Redesigning a minibinder for a Beutenbergiaceae FMN reductase

A glutamate juts from an alanine-rich helix on the target, an FMN reductase from Beutenbergiaceae, and a 64-residue minibinder is modelled against that surface. All structures and binding effects here are predicted by computer, not measured at the bench.

Target sequence: MSVVVLSGNPRVGSRTSAVALELARALVAAGVPGGAGDPAGDGEIVAVELADLAGEVLTGGAATTAAREVVAGASLLVVATPVYKGAYTGLLKAFLDTYAEGELGGVPTVALVIAGKDGHLHAGETHLRPVLLEVGAALPAPALALPQRLVGEHAGVLEEWVGRYGALLTASSRAVTSPVAVPA

Starting binder: MSFVERIFKALEKIEKELKKGKPKSTKILLRLLEALFKRFKNSDDPEEQEVVKTIKKIYEKYKN

A model of the two together, with the target as the first chain:
């Protein structure tokens, strides 16, 4: 039962990863179960950096197989990517392609995109959400779209977004950690 | 195939790759084993408890 951050950035330790971890921590602080019934704890936030898998994702190596199961076991998943070519990174798509349709089984998921151009802020809703839905993620909240120029000054953007959607994501995450019927 | 069955199959693949002794691959795989451990460590499910035992065995064997 873990909150998982999946970063599609081709660099380990990217600003994409950092913002995604901040969002995950803010959601846990807002009530999303992260193993932290302990408010100050590091919680059970797990980071999967797809940059570590770039050499094997297309051939299905052991690390890719393990990462797939880490992601599939999430109680809440944050999928974060820079916007590449108006959408998301090819690395993220290659990883998501390893799942069969519906395989994620309704894992509550947040899409986070960081766009270099304001005209690409829609990419999370227009391009990433449909792919995540296809592989079986549930996305109860709108994507968080962050202009790259605001990275480093984005605390207010995260706070506002979590204020709007944190309760919904808490409820969604709690529903997968309990015996519950799958919604139609 | 159940989720637990997929995890055991993944652990077999991880151990096979760890046996090759490649330093970069080993580092990444050990971190992923830690992530899987965190997912299951507090489980009351007997099959998931067996997952935890298997993860610990592999991790201890290859952590150095």

Mutations are always in the binder, and each candidate is built on and compared with the best design so far.

1. What does Arg6Gln + Ile14Val + Leu29Tyr do? Arg6 forms a salt bridge with target Glu69, while Ile14 rests on target Ala66 and Leu29 on target Ala62 and Ala63. The candidate is predicted to weaken binding sharply. No reliable pose emerges, so the lost charge and altered packing cannot be weighed separately.

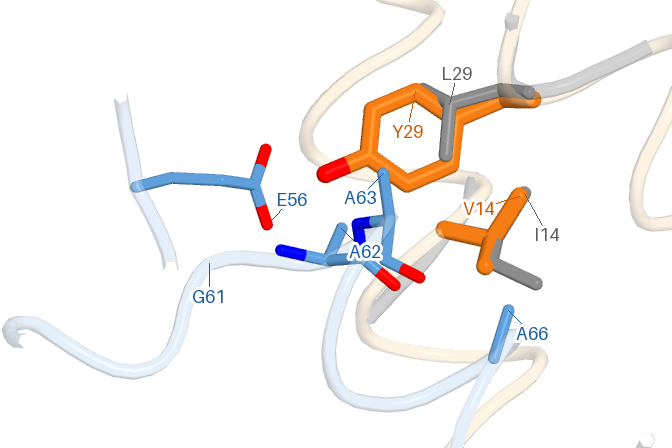
Leu29Tyr and Ile14Val are overlaid on the earlier pose near target Ala62, Ala63 and Ala66, with old side chains gray, new ones orange and target residues blue. In every panel, a dashed line is a polar contact in that particular model; the text follows the consensus of the predictions, so the two can differ.

2. How does Arg6Leu + Lys13Ile + Lys41Glu fare? Arg6 and Lys41 pair with target Glu69 and Glu44, and Lys13 hydrogen-bonds to target Thr65 and the Gly60 backbone. Predicted affinity decreases greatly. The binder's placement is uncertain, but removing positive charges beside an acidic surface is a plausible cause.

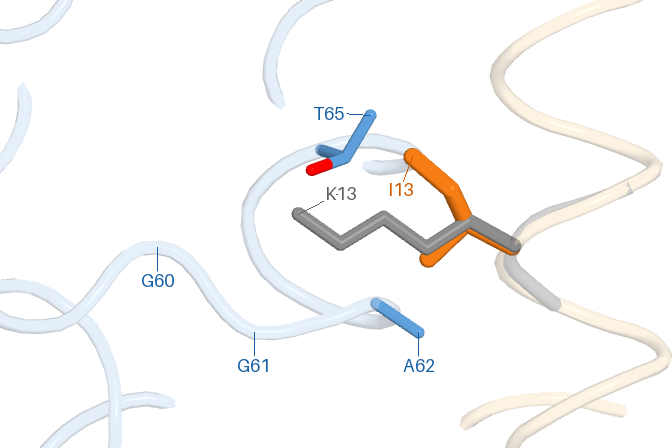
Lys13Ile is overlaid on the earlier pose beside target Gly60, Ala62 and Thr65.

3. Consider Phe3Arg + Arg6Lys, where Phe3 lies against target Gly73 and Arg6 pairs with target Glu69. What follows? The pair is predicted to strengthen binding and is carried forward. Arg3 finds no lasting partner, Lys6 bridges to target Glu103, and binder Arg39 moves its hydrogen bond from the target's Gly73 backbone to that of Glu69. Extra positive charge near these glutamates may help.

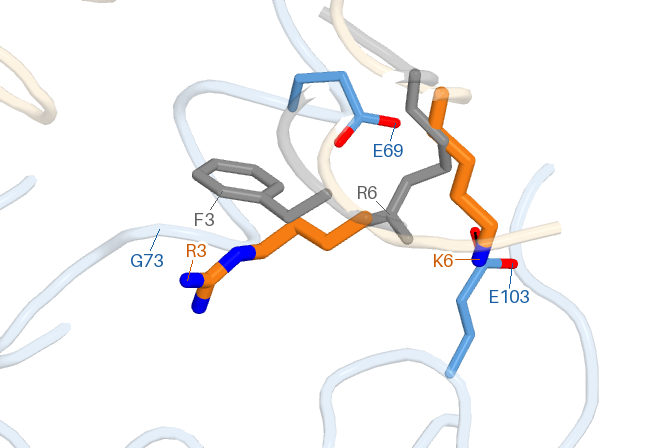
Arg6Lys and Phe3Arg appear with target Glu69, Gly73 and Glu103.

4. What comes of Ile7Val + Leu29Ile + Arg39Lys? Ile7 touches target Glu69, Leu29 covers target Ala62 and Ala63, and Arg39 bonds to the target's Glu69 backbone. The set is computed to be unfavorable. Val7 keeps its contact and Lys39 bonds to the target's Gly73 backbone, but Ile29 misses Ala62 and binder Lys13 loses its bond to target Thr65. These conservative swaps may loosen the fit.

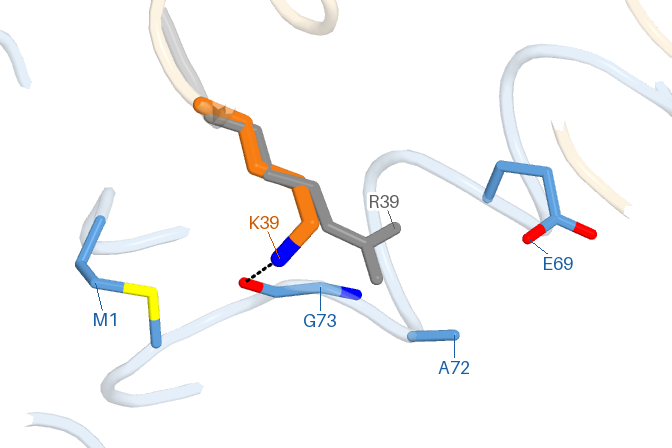
Arg39Lys is shown near target Met1, Glu69 and Gly73.

5. Ile7 leans on target Glu69, and Leu32 spans target Ala63, Ala66 and Ala67. What is the effect of Ile7Arg + Leu32Ile? It is predicted to diminish binding greatly. Arg7 gains a salt bridge to Glu69, but Ile32 reaches only Ala66, and binder Lys6 and Lys13 lose their polar links. A side chain that branches near the backbone probably covers the alanines less well.

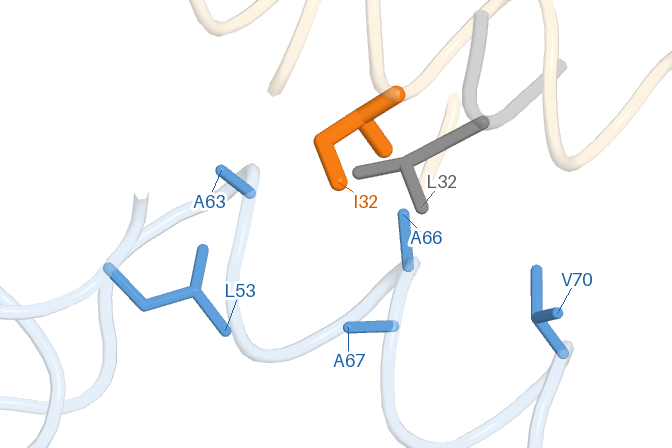
Leu32Ile faces target Ala63, Ala66 and Ala67.

6. How does the interface respond to Leu29Val + Ala35Leu? Leu29 meets target Ala62 and Ala63, while Ala35 sits against target Val46 and Val70. Predicted affinity decreases steeply. Both replacements keep those partners, yet binder Ile7 leaves target Glu69 and Lys13 loses its bond to target Thr65. Added bulk at 35 may nudge the binder out of place.

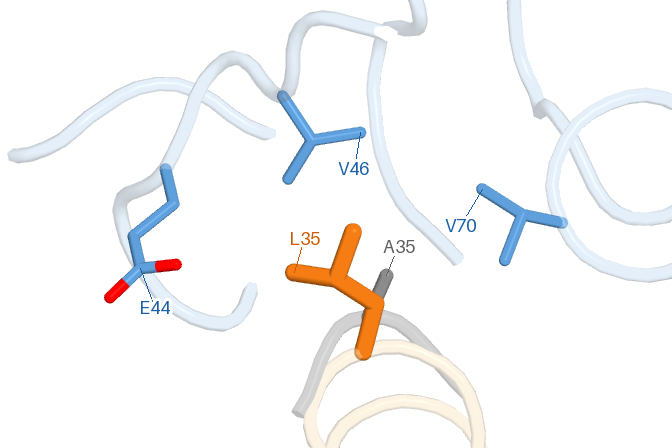
Ala35Leu appears with target Glu44, Val46 and Val70.

7. What about Ile7Ala + Ala10Gln + Glu17Val? Ile7 contacts target Glu69, Ala10 grazes target Thr65 and Glu69, and Glu17 rests on target Ala62. The combination is computed to be highly unfavorable, and no trustworthy pose results. Lost packing at 7 or crowding at 10 is conceivable, but neither can be confirmed.

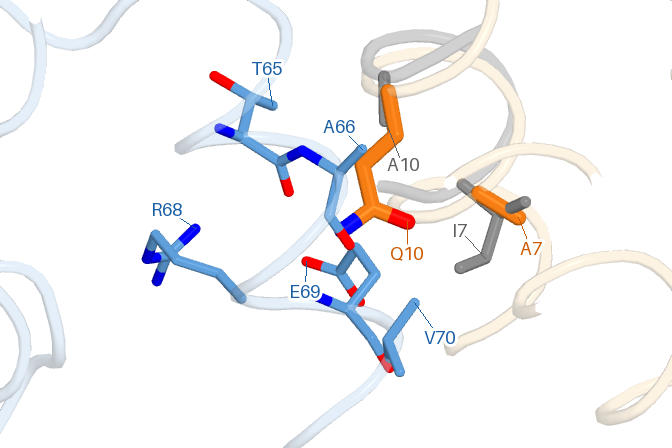
Ala10Gln and Ile7Ala are overlaid on the earlier pose near target Thr65, Ala66 and Glu69.

8. Ser25 has no stable target partner, Leu32 covers target Ala63, Ala66 and Ala67, and Leu36 meets target Glu69 and Val70. What does Ser25Met + Leu32Tyr + Leu36Phe bring? It is predicted to boost binding, and all three mutations are kept. Met25 reaches Ala63, Tyr32 adds Val70, and Phe36 adds Ala66. Larger side chains likely fill the space above the small alanines, though the credit cannot be divided.

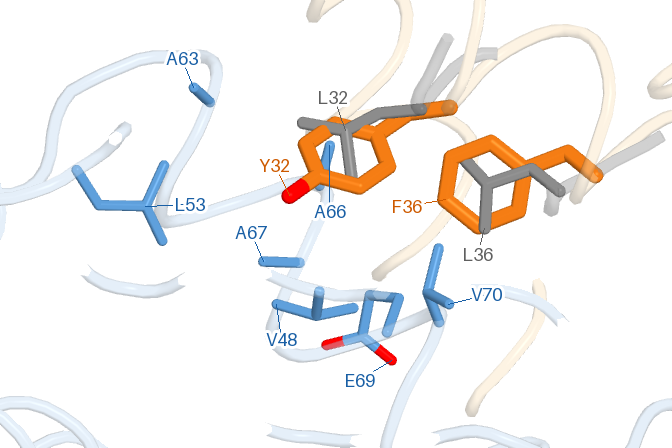
Leu32Tyr and Leu36Phe are shown with target Ala63, Ala66, Ala67, Glu69 and Val70.

9. What happens with Lys6Leu + Lys13Ser? Lys6 touches target Glu69 and pairs with Glu103, while Lys13 bonds to target Gly60 and Thr65. The change is predicted to weaken binding greatly. Leu6 only brushes Glu69, and Ser13 retains just target Ala62. Binder Arg3 takes over Glu103, but that apparently cannot replace the lysines' reach and charge.

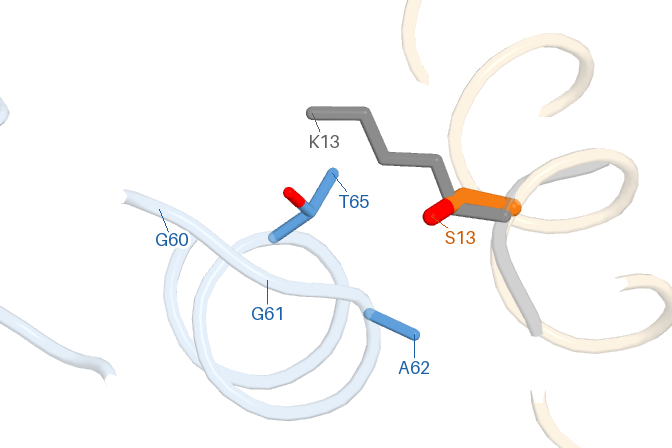
Lys13Ser appears beside target Gly60, Ala62 and Thr65.

10. Where does Arg3Glu + Lys13Arg + Phe36Tyr lead? Arg3 skims target Glu69 and Glu103, Lys13 bonds to target Gly60 and Thr65, and Phe36 covers target Ala66, Glu69 and Val70. Predicted affinity decreases sharply. Arg13 preserves the hydrogen bonds and Tyr36 adds one to the Ala66 backbone, so the contacts explain little. Glu3 may be repelled by the target's glutamates, or the new hydroxyl may be costly to bury.

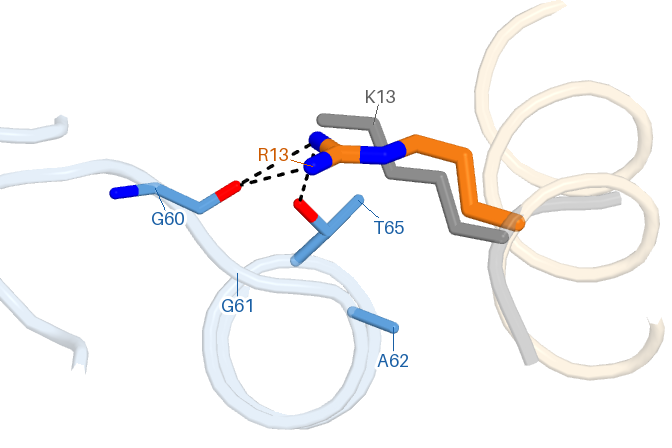
Lys13Arg is drawn with target Gly60, Ala62 and Thr65.

11. Arg3 is at the fringe of the site, Phe36 lies over target Ala66, Glu69 and Val70, and Lys38 pairs with target Glu44. How does Arg3Lys + Phe36Glu + Lys38Thr compare? It is computed to be strongly unfavorable. Lys3 has no steady partner, Glu36 loses Ala66, and Thr38 cannot form the salt bridge. An acid against Val70 and Glu69 probably suits neither the hydrophobic neighbor nor the charged one.

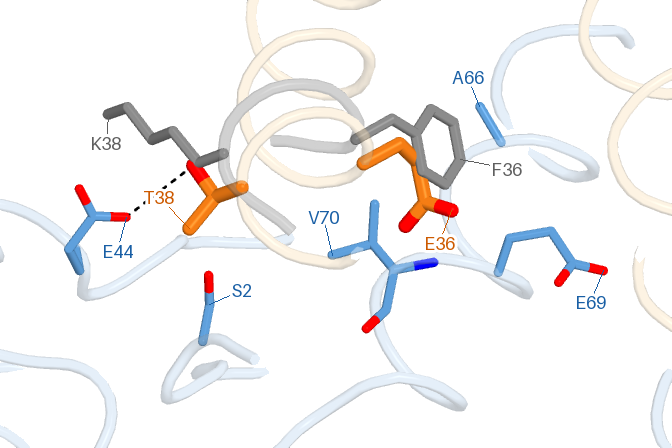
Phe36Glu and Lys38Thr appear with target Glu44, Ala66, Glu69 and Val70.

12. What results from Arg3Lys + Lys6Glu + Phe36Trp? Arg3 and Lys6 lie near target Glu69 and Glu103, with Lys6 engaging both, and Phe36 covers target Ala66, Glu69 and Val70. The candidate is predicted to diminish binding. Lys3 and Glu6 hold no target contact, and Trp36 bonds to the Ala66 backbone but leaves Val70. Charge repulsion and an oversized ring may both contribute.

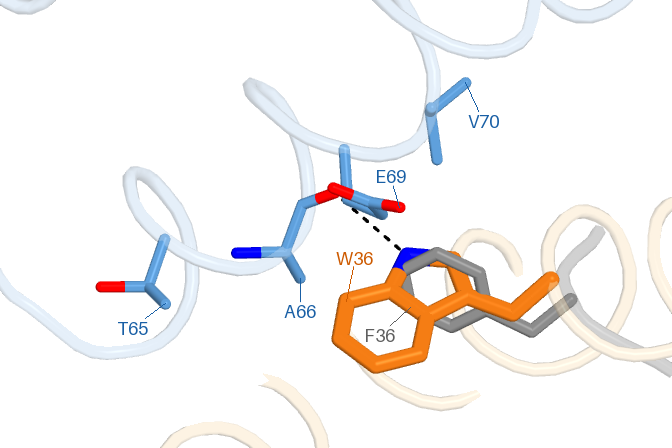
Phe36Trp is shown near target Ala66, Glu69 and Val70.

13. Arg39 bonds to the target's Glu69 backbone and touches Gly73, while Gln49 makes no regular target contact. What does Arg39Met + Gln49Arg do? Predicted affinity increases, making this the best design so far. Met39 nestles against target Val70 and Gly73, and its backbone bonds to that of target Met1. A flexible nonpolar chain plausibly suits this patch, although Arg49, still without a partner, could act indirectly.

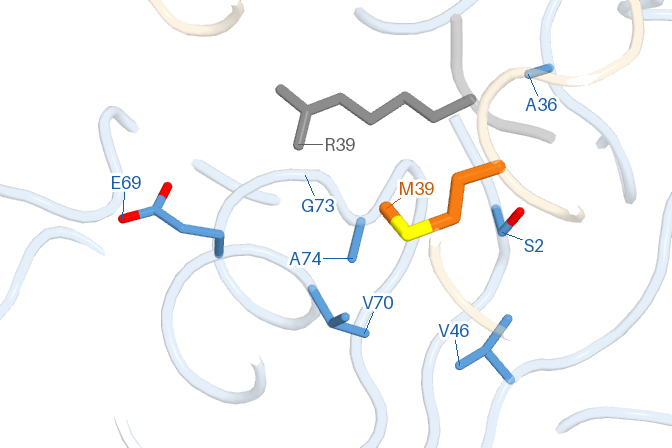
Arg39Met appears among target Val46, Glu69, Val70 and Gly73.

14. How does Phe37Tyr + Lys38Ser turn out? Phe37 has no steady target contact, whereas Lys38 lies along target Val46 and pairs with Glu44. The mutations are predicted to weaken binding substantially. Tyr37 stays off the target, Ser38 scarcely reaches Glu44, and binder Met39 loses its backbone bond. The missing lysine is the likelier cause.

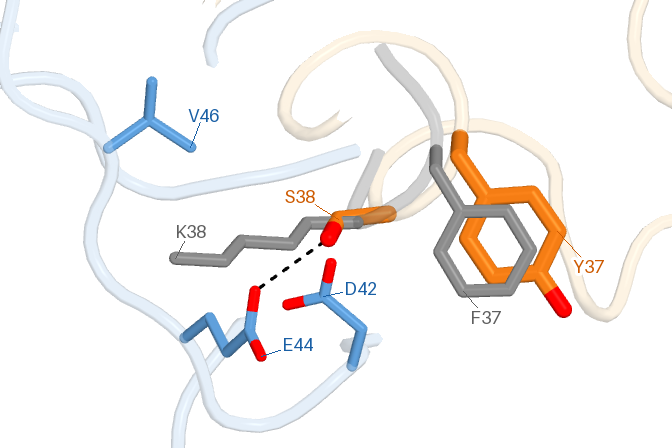
Lys38Ser and Phe37Tyr are drawn with target Asp42, Glu44 and Val46.

15. What is the result of Arg3Trp + Ile28Tyr + Lys38Arg? Arg3 grazes target Gly73, Ile28 rests on target Asp52, and Lys38 engages target Glu44 and Val46. The set is computed to be very unfavorable. Trp3 and Tyr28 gain hydrogen bonds to target Glu69 and Asp52 respectively, but Arg38 loses the salt bridge. Charge alone seems insufficient at 38, though the bulky aromatics may share the blame.

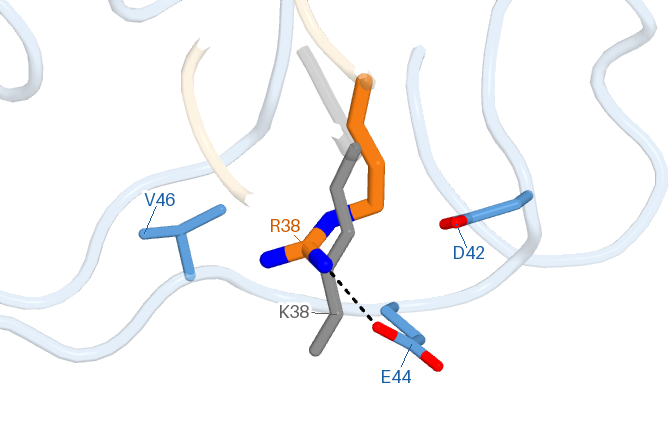
Lys38Arg is shown beside target Glu44 and Val46.

16. Lys6 now leans on target Glu69, and neither Asp44 nor Lys57 of the binder holds a target contact. What does Lys6Arg + Asp44Lys + Lys57Arg change? Predicted affinity is essentially unchanged, and the mutations are not kept. Arg6 adds a salt bridge to Glu69, while Lys44 and Arg57 stay unengaged. Either basic residue seems acceptable at 6.

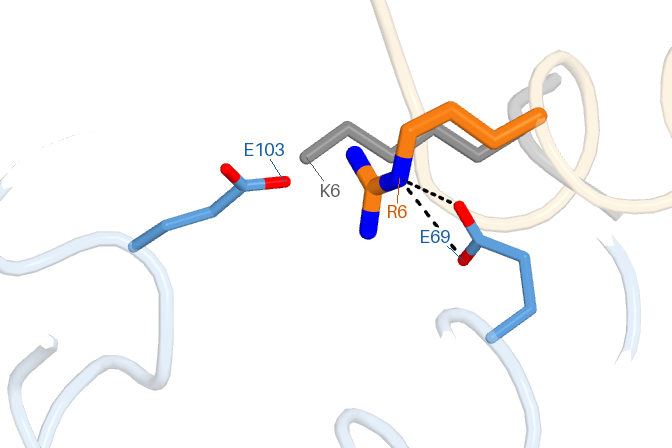
Lys6Arg appears with target Glu69 and Glu103.

17. What follows from Lys9Met + Lys38Ser? Lys9 has no lasting target partner, and Lys38 contacts target Glu44 and Val46. The pair is predicted to diminish binding. The pose shifts, Met9 stays unengaged, and Ser38 merely brushes target Met1 and Ser2. Binder Met39 again loses its backbone bond, suggesting that Lys38 helps seat this end of the helix.

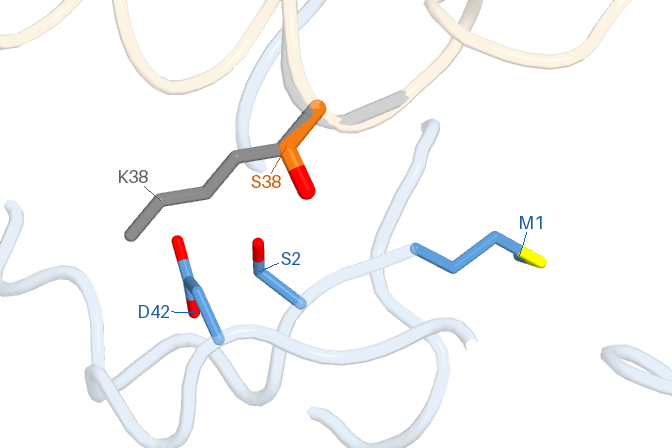
Lys38Ser is shown near target Met1, Ser2 and Asp42, with the old binder overlaid on the new pose.

The best design overall is candidate 13, which carries Phe3Arg + Arg6Lys + Ser25Met + Leu32Tyr + Leu36Phe + Arg39Met + Gln49Arg. Its interface is modelled with confidence, and it is predicted to bind far more strongly than the starting design.

Final binder: MSRVEKIFKALEKIEKELKKGKPKMTKILLRYLEAFFKMFKNSDDPEEREVVKTIKKIYEKYKN

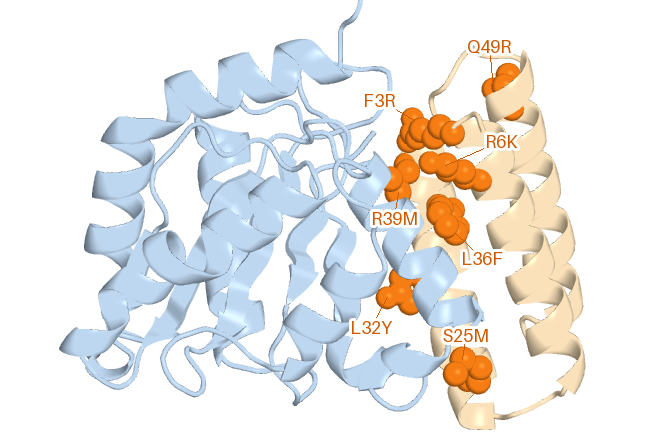
The final complex has the target in pale blue, the binder in pale orange, and side chains that differ from the start as orange spheres.

What does this target want? The predictions favor a largely hydrophobic center on the binder's second helix: Tyr32 and Phe36 over the target's Ala66 and Val70 patch, Leu29 on target Ala62 and Ala63, a small Ala35 against target Val46, and Met39 by target Val70 and Gly73. Around it they favor long, basic side chains: lysine or arginine at 6 beside target Glu69, Lys13 at target Thr65, Arg31 at target Asp52, and Lys38 and Lys41 at target Glu44.

With the caution that these mutations all came in groups, the predictions argue against acids at 3, 6, 36 or 41, shorter side chains at 7, 13 or 38, arginine in place of Lys38, early branching at 29 or 32, and extra bulk at 35 or 36. A new hydrogen bond or salt bridge does not ensure a predicted gain, especially when existing contacts are lost.